Interviewer: The target is an archaeal protein containing an AsnC/Lrp transcription regulator ligand binding domain: MEKAYILIGCELGAEGEIVEKIKHMDRVKDARVVYGDYDIVVEAEASTDVQLDNLITKKIRKMEKVRSTMTLGVVS

The starting design is an antibody Fv: VH: QVQLVQSGAEVKKPGASVKVSCKASGYTSDVNIIHWVRQAPGQGLEWMGRIGLSLGLIKYAPRLQDRVTMTRDTSTSTVYMELSSLRSEDTAVYYCARDDDHPFAYWGQGTTVTVSS VL: DVVMTQSPLSLPVTLGQPASISCKSSQSLLDSDGKTYLNWFQQRPGQSPRRLIYEVSNRDSGVPDRFSGSGSGTDFTLKISRVEAEDVGVYYCMQSLHNPKTFGQGTRLEIK

The predicted pose of the binder on its target:
Amino acid sequence: MEKAYILIGCELGAEGEIVEKIKHMDRVKDARVVYGDYDIVVEAEASTDVQLDNLITKKIRKMEKVRSTMTLGVVS
Amino acid sequence: QVQLVQSGAEVKKPGASVKVSCKASGYTSDVNIIHWVRQAPGQGLEWMGRIGLSLGLIKYAPRLQDRVTMTRDTSTSTVYMELSSLRSEDTAVYYCARDDDHPFAYWGQGTTVTVSS
Amino acid sequence: DVVMTQSPLSLPVTLGQPASISCKSSQSLLDSDGKTYLNWFQQRPGQSPRRLIYEVSNRDSGVPDRFSGSGSGTDFTLKISRVEAEDVGVYYCMQSLHNPKTFGQGTRLEIK
Repeated sequence: MEKAYILIGCELGAEGEIVEKIKHMDRVKDARVVYGDYDIVVEAEASTDVQLDNLITKKIRKMEKVRSTMTLGVVS
Repeated sequence: QVQLVQSGAEVKKPGASVKVSCKASGYTSDVNIIHWVRQAPGQGLEWMGRIGLSLGLIKYAPRLQDRVTMTRDTSTSTVYMELSSLRSEDTAVYYCARDDDHPFAYWGQGTTVTVSS
Repeated sequence: DVVMTQSPLSLPVTLGQPASISCKSSQSLLDSDGKTYLNWFQQRPGQSPRRLIYEVSNRDSGVPDRFSGSGSGTDFTLKISRVEAEDVGVYYCMQSLHNPKTFGQGTRLEIK
């Protein structure tokens, strides 16, 4: 089991739209608008590292209005 | 065309460390998971761990986690594997291997590491 | 760790005859996405391993159709319908679902 949190910076005002799209993606456990240096936090969980990498690099990072991401791998 | 080019052969004494490099070239995919696999002379394959070149996510094989370190340089598309406190049983060919959407699609040429007194 | 057990470990074959290699895993390789993460690799003498098959039965590009994979759950088979001289080498099954990733012991295929 591979687990990560993804922090997303997006265009101003796009937070709700992005969260709604991300919530429906496979392997996304939760997505929330947050306060701070990033706008959205995503909780993702996958069986394999390829599945997790594909979610982040091919789906999340390729969304319009997503400007930056930071991925935090879960140790425990 | 995807290529993985590894650094040259190493001869080390017990107790030393070795650092092997793996450079990915001709590669533009978003999936950048690089694994390290070793093969002792006349023996099978042992997975050592993996590192994401893009995402930086690392997983080590539990048997080696106290002695192996994997790092990356995204500007040169290069990953490194360092194995410390070398023993004679670490004598092996060390391979890097890269995923496409499926595991271990491309393999480097291998790097022979010989540990002898 | 998931133990991958291959049989036979040594497989002498007459040119043009079929060959069959068994691989058994100590745990199911079926994921909740409906896919089974069992892979086959070929290592010719003096060369790096080469992926032949992923997800039980999918041949990589450039792999001859005389190679086929089958199986489910914990029991898997690699078949070569007609062995050619270029097929000499060691064949490994590998599971990619559980960490650490683990390989079978290898099956050495030789022409007798």

How does it sit?

Designer: Every structure here, and every gain, loss or tie in binding, is computed rather than measured. Numbering runs sequentially along each chain. Heavy R50 forms salt bridges with target E2 and D49, while heavy I33 and L55 lie against the target helix around D53. Light D31, D33 and Y37 hydrogen-bond to target Q51.

Interviewer: Take heavy V31N and L57I. The valine grazes target D53, N54 and K58, and the leucine rests on target T71. Would the pair help or hurt the predicted interaction?

Designer: Hurt, badly, leaving no reliable pose. Isoleucine branches nearer the backbone and may fit the target strand less well, but the two mutations can't be separated.

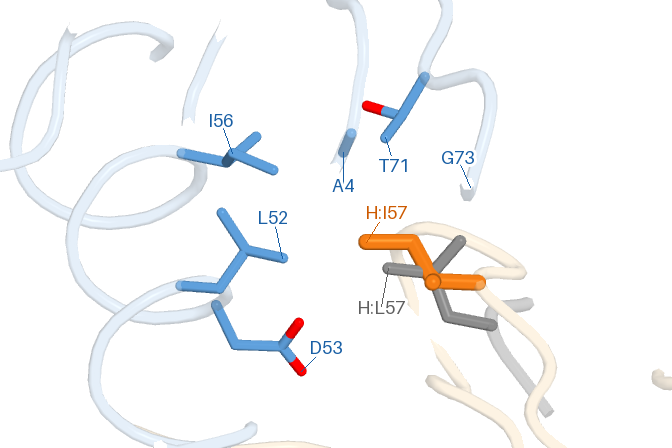
Heavy L57I near target I56, T71 and G73, with the old side chain gray, the new one orange and target residues blue. Throughout, dashed lines are the polar contacts of just the one model drawn; the discussion ignores those that don't recur across predictions.

Interviewer: Next are heavy R50Y, light Y37T and light N99H. The arginine pairs with target E2 and D49, the tyrosine contacts target T48 and Q51, and the asparagine hydrogen-bonds to target E2. Say whether these raise predicted binding.

Designer: They don't; they lower it sharply, and the placement becomes uncertain. Tyrosine can't supply arginine's positive charge, a plausible cost, though the light mutations may also contribute.

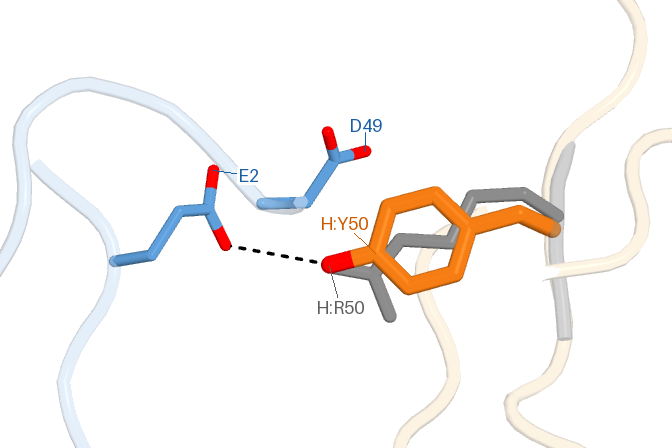
Heavy R50Y beside target E2 and D49.

Interviewer: Heavy V31N with light N99S changes the valine skimming the target helix and the asparagine bonded to target E2. Does the prediction favour or disfavour that?

Designer: Disfavours it. Heavy N31 gains a hydrogen bond to target N54, but light S99 has no lasting contact. Serine is probably too short to reach target E2, and the new bond apparently doesn't compensate.

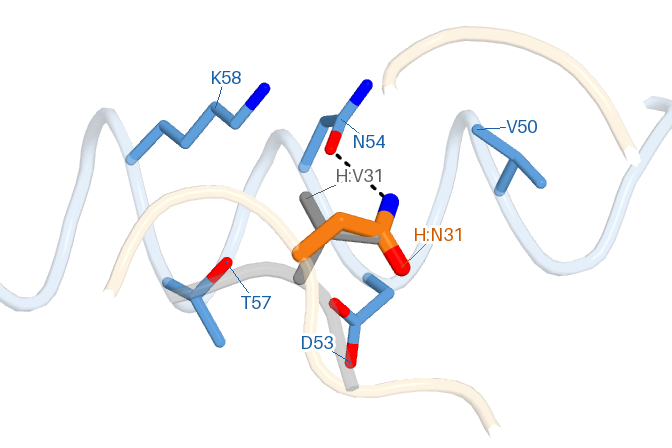
Heavy V31N with target D53, N54 and K58.

Interviewer: Heavy K59 brushes target E2, and heavy D101 forms a salt bridge with target K58. Would heavy K59H and D101I help or hurt?

Designer: Hurt a great deal, by the prediction. There is no dependable pose to inspect, but isoleucine can't pair with a lysine's charge, so the missing bridge is a reasonable suspect.

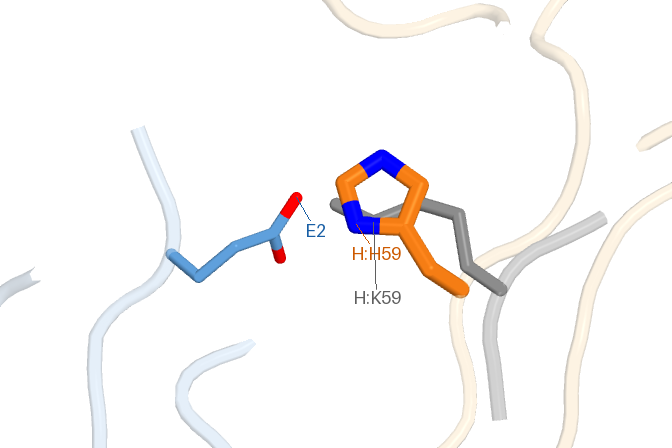
Heavy K59H near target E2.

Interviewer: Heavy L55 lies against target D53, I56 and T57, and light D31 hydrogen-bonds to target S47 and Q51. Say whether heavy L55Y with light D31Y raises modelled binding.

Designer: It doesn't; it lowers it. The new contacts are unresolved. One or both rings may be too bulky for sites that hold smaller side chains.

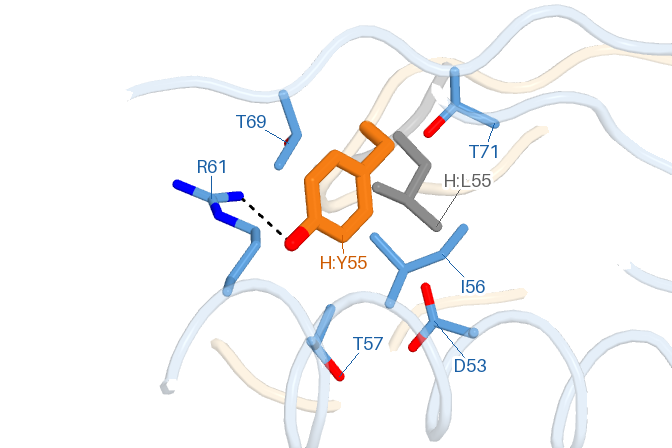
Heavy L55Y among target D53, I56, T57 and R61.

Interviewer: Now heavy I33R and K59H. The isoleucine sits on target D49, V50 and D53, and the lysine just reaches target E2. Does the pair favour binding or disfavour it?

Designer: It's predicted to disfavour it strongly, with no settled arrangement. Arginine looks attractive near two aspartates, but may be too long for this spot. Heavy K59H could share the responsibility.

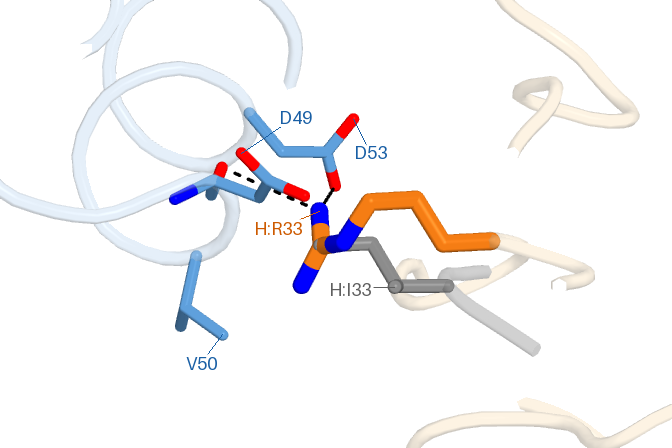
Heavy I33R facing target D49, V50 and D53.

Interviewer: Heavy V31Y and R50K replace the valine at the edge of the target helix and the arginine bridging target E2 and D49. Would they help or hurt?

Designer: Hurt: computed binding drops steeply, and no pose is trustworthy. Lysine keeps the charge but lacks arginine's broad, forked tip, which may be needed to engage both acids. The added tyrosine is another possible cause.

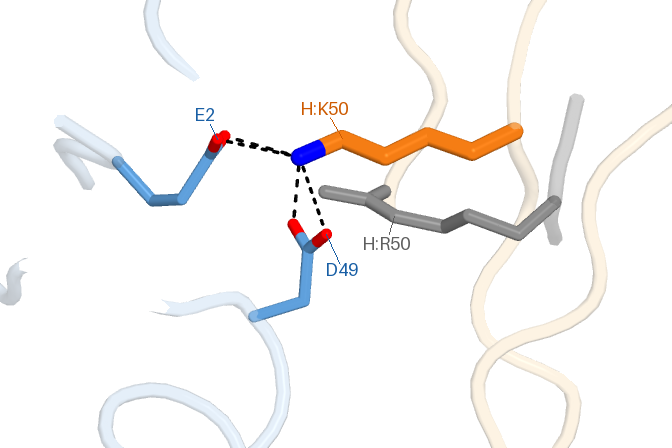
Heavy R50K beside target E2 and D49.

Interviewer: Heavy I33 covers target D49, V50 and D53, while light Y37 contacts target T48 and Q51. Say whether heavy I33R with light Y37Q raises expected binding.

Designer: It doesn't; it lowers it greatly, and the complex is poorly defined. Both mutations trade a packing surface for a flexible polar chain, which probably loosens the fit.

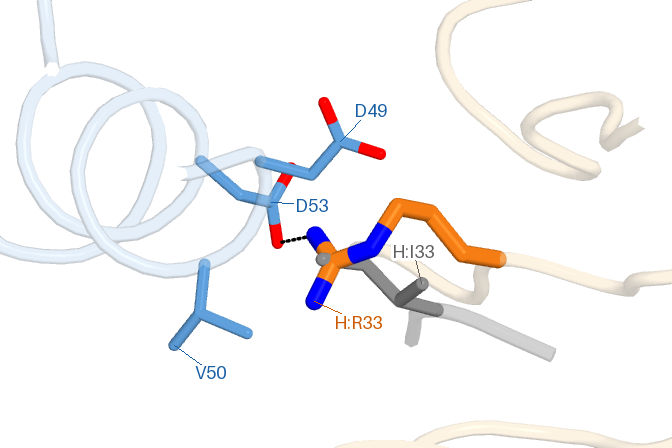
Heavy I33R with target D49, V50 and D53.

Interviewer: Consider heavy S54R with light L30Q and K35N. The serine hydrogen-bonds to target R61, and neither light residue has a stable contact. Does the prediction favour or disfavour them?

Designer: Favours them, so this variant replaces the starting design as the reference, on which mutations are built. Heavy R54 lies along target T57, while the mutated light residues still make no stable contact. Elsewhere, heavy V31 takes over target V50 from heavy I33, heavy K59 bonds to the backbone of target V74, and light L97 meets target S47. Arginine's long stem may add useful packing, though its effect isn't isolated.

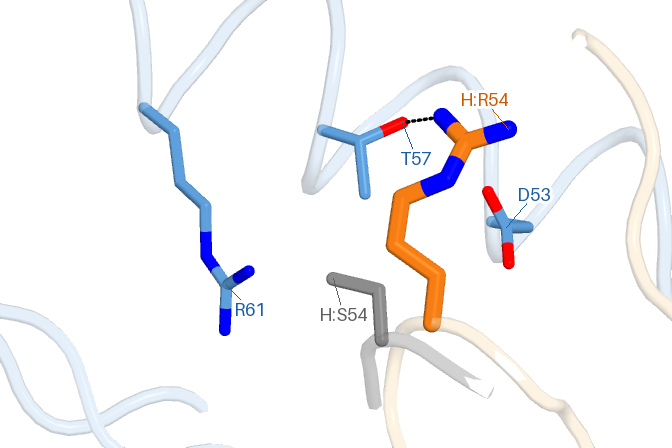
Heavy S54R near target D53, T57 and R61.

Interviewer: Here heavy V31 touches target V50, light N99 bonds to target E2 and the M1 backbone, and light K101 forms a salt bridge with that same E2. Would heavy V31N with light N99S and K101R help or hurt?

Designer: Hurt severely, in the prediction, with no clear pose. Changing two partners of target E2 probably disturbs a network that depends on reach as well as charge.

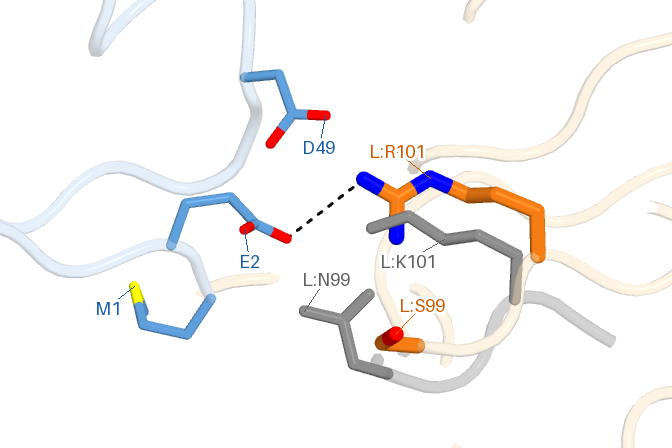
Light K101R and N99S around target M1, E2 and D49.

Interviewer: Heavy L57 rests on target T71. Heavy D99 touches target V50 but sits near the like charge of target D49. Say whether heavy L57I and D99S raise predicted binding.

Designer: They don't; it falls a long way, and the placement is unreliable. Any relief from repulsion seems outweighed, perhaps by lost packing at either position.

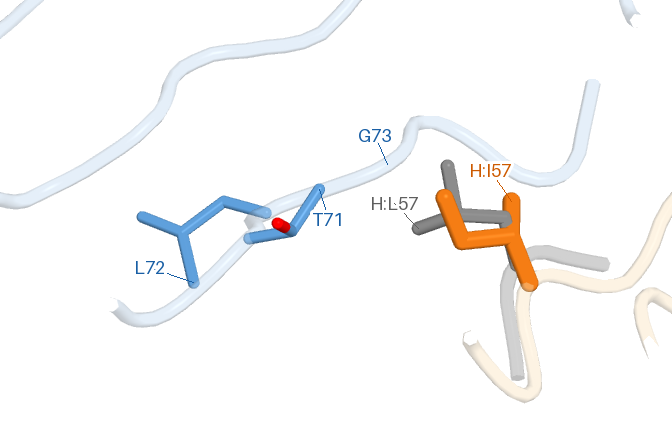
Heavy L57I beside target T71, L72 and G73.

Interviewer: Neither heavy G52 nor heavy F104 touches the target consistently. Do heavy G52M and F104L favour modelled binding or disfavour it?

Designer: Favour it, and both join the reference. Heavy M52 settles against target D49 and D53, whereas heavy L104 makes no regular contact. Methionine probably fills space that glycine leaves empty, although the leucine could act indirectly. Heavy N32 also bonds to target D53, heavy I33 regains target V50, and heavy L57 reaches target G73, while heavy V31, L55 and K59 give up contacts.

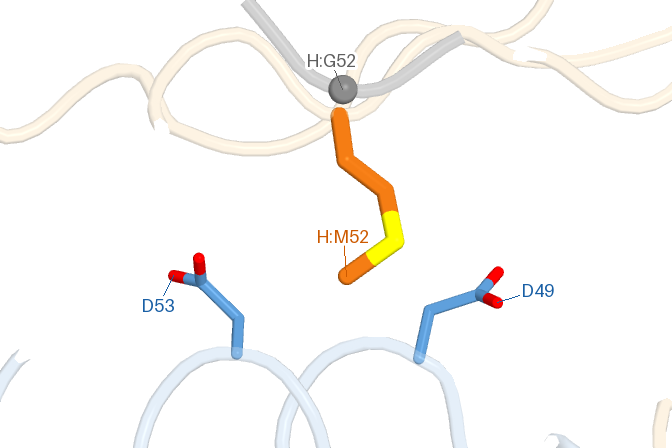
Heavy G52M with target D49 and D53.

Interviewer: Heavy I33 now lies on target D49 and V50, and heavy H35 grazes that aspartate. Would heavy I33K and H35Q help or hurt?

Designer: Hurt, by a wide predicted margin. Heavy K33 forms a salt bridge with target D49, but neither it nor heavy D99 holds target V50, and heavy Q35 has no stable contact. Together with the arginine variants, this suggests that nonpolar packing matters more at heavy 33 than an extra charge pair.

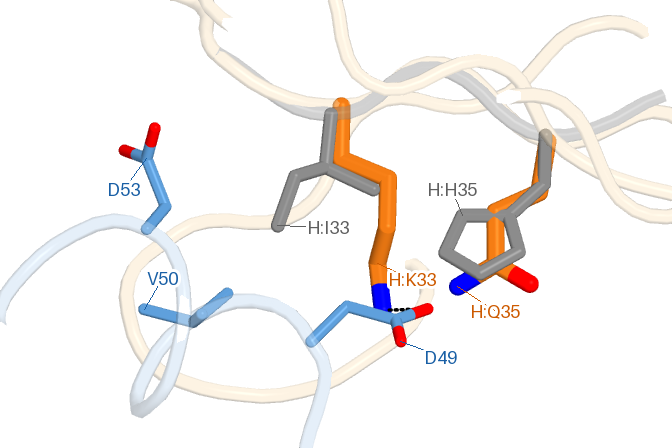
Heavy I33K and H35Q near target D49, V50 and D53.

Interviewer: Take heavy I33V and R54S. The isoleucine touches target D49 and V50; the arginine now pairs with target D53 and lies on target T57, near the like charge of target K58. Say whether they raise computed binding.

Designer: They don't; binding is about flat, so the reference stays. Heavy V33 keeps target D49, heavy S54 only skims the helix, and heavy M52 shifts from target D53 to L52. Unless the mutations offset each other, valine is tolerated and this arginine isn't essential.

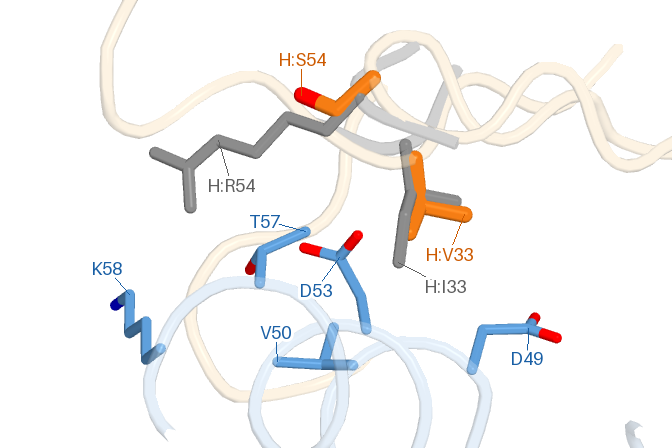
Heavy R54S and I33V along target D49, V50, D53 and T57.

Interviewer: Heavy V31 now has no firm contact, heavy M52 covers target D49 and D53, and light N99 bonds to target E2. Does the prediction favour or disfavour heavy V31I and M52S with light N99S?

Designer: Disfavours them heavily. Heavy S52 scarcely reaches target D53, neither heavy I31 nor light S99 engages the target, and heavy L57 loses target G73. The two short serines probably sacrifice both packing and a hydrogen bond.

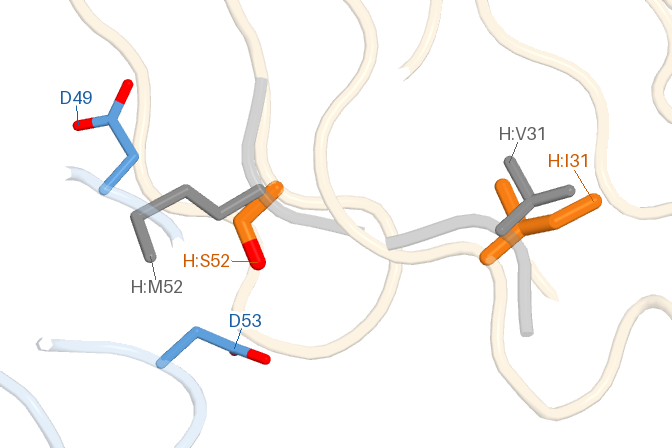
Heavy M52S and V31I near target D49 and D53.

Interviewer: Heavy L55 contacts target I56 and T57, and light D33 hydrogen-bonds to target S47. Would heavy L55V and light D33E help or hurt?

Designer: Help, according to the prediction, and both enter the reference. Heavy V55 sits against target D53 and I56, and light E33 forms a salt bridge with target R27. Heavy M52 adds target L52, and heavy R54 gains a backbone hydrogen bond with target R61. Glutamate's reach and valine's compactness could each contribute.

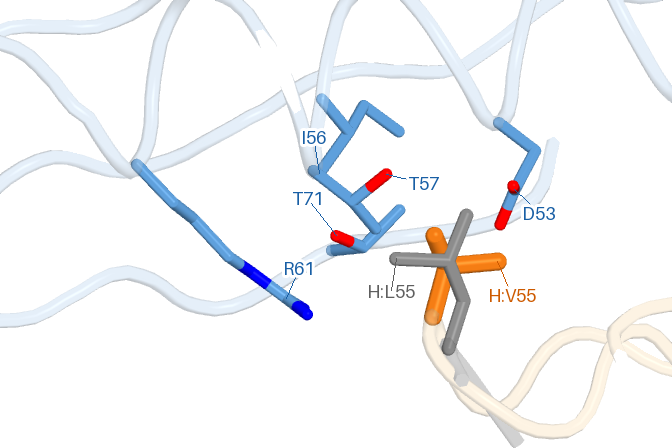
Heavy L55V among target D53, I56, T57 and R61.

Interviewer: Heavy N32 brushes target D53, heavy M52 spans target D49, L52 and D53, and light Y37 lies on target S47 and T48. Say whether heavy N32L and M52L with light Y37L raise predicted binding.

Designer: They don't; they lower it. Heavy L32 and light L37 keep similar contacts, but the leucine at heavy 52 misses target L52, and target V50 passes from heavy D99 to heavy V31. Methionine's longer, unbranched chain may fit better, though the other mutations could matter.

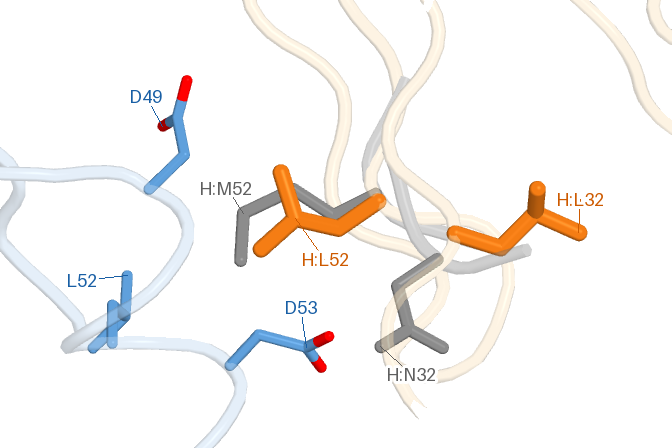
Heavy M52L and N32L beside target D49, L52 and D53.

Interviewer: Which design comes out best overall?

Designer: The one carrying heavy G52M, S54R, L55V and F104L with light L30Q, D33E and K35N. It is predicted to bind far better than the start, with a confidently modelled interface: VH: QVQLVQSGAEVKKPGASVKVSCKASGYTSDVNIIHWVRQAPGQGLEWMGRIMLRVGLIKYAPRLQDRVTMTRDTSTSTVYMELSSLRSEDTAVYYCARDDDHPLAYWGQGTTVTVSS VL: DVVMTQSPLSLPVTLGQPASISCKSSQSLQDSEGNTYLNWFQQRPGQSPRRLIYEVSNRDSGVPDRFSGSGSGTDFTLKISRVEAEDVGVYYCMQSLHNPKTFGQGTRLEIK

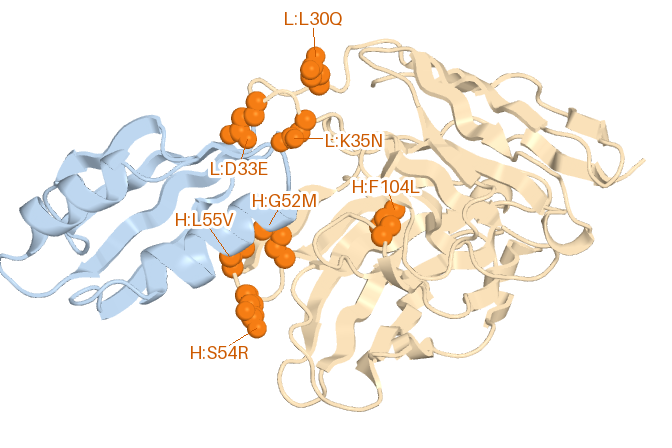
The final complex, with the target pale blue, the binder pale orange and side chains that differ from the start as orange spheres.

Interviewer: What does this target want from a binder?

Designer: The predictions favour arginine at heavy 50 between target E2 and D49, with light N99 and K101 also holding that glutamate. Along the target helix they favour nonpolar side chains of suitable size: isoleucine or possibly valine at heavy 33, methionine at heavy 52 and valine at heavy 55. Heavy L57 covers the target strand at T71 and G73, light D31 and Y37 meet target S47, and light E33 pairs with target R27.

Because mutations come in groups, individual preferences remain inferences. Still, the predictions argue against long positive side chains at heavy 33, serine at light 99, and replacing heavy R50 or L57, even with a close chemical relative.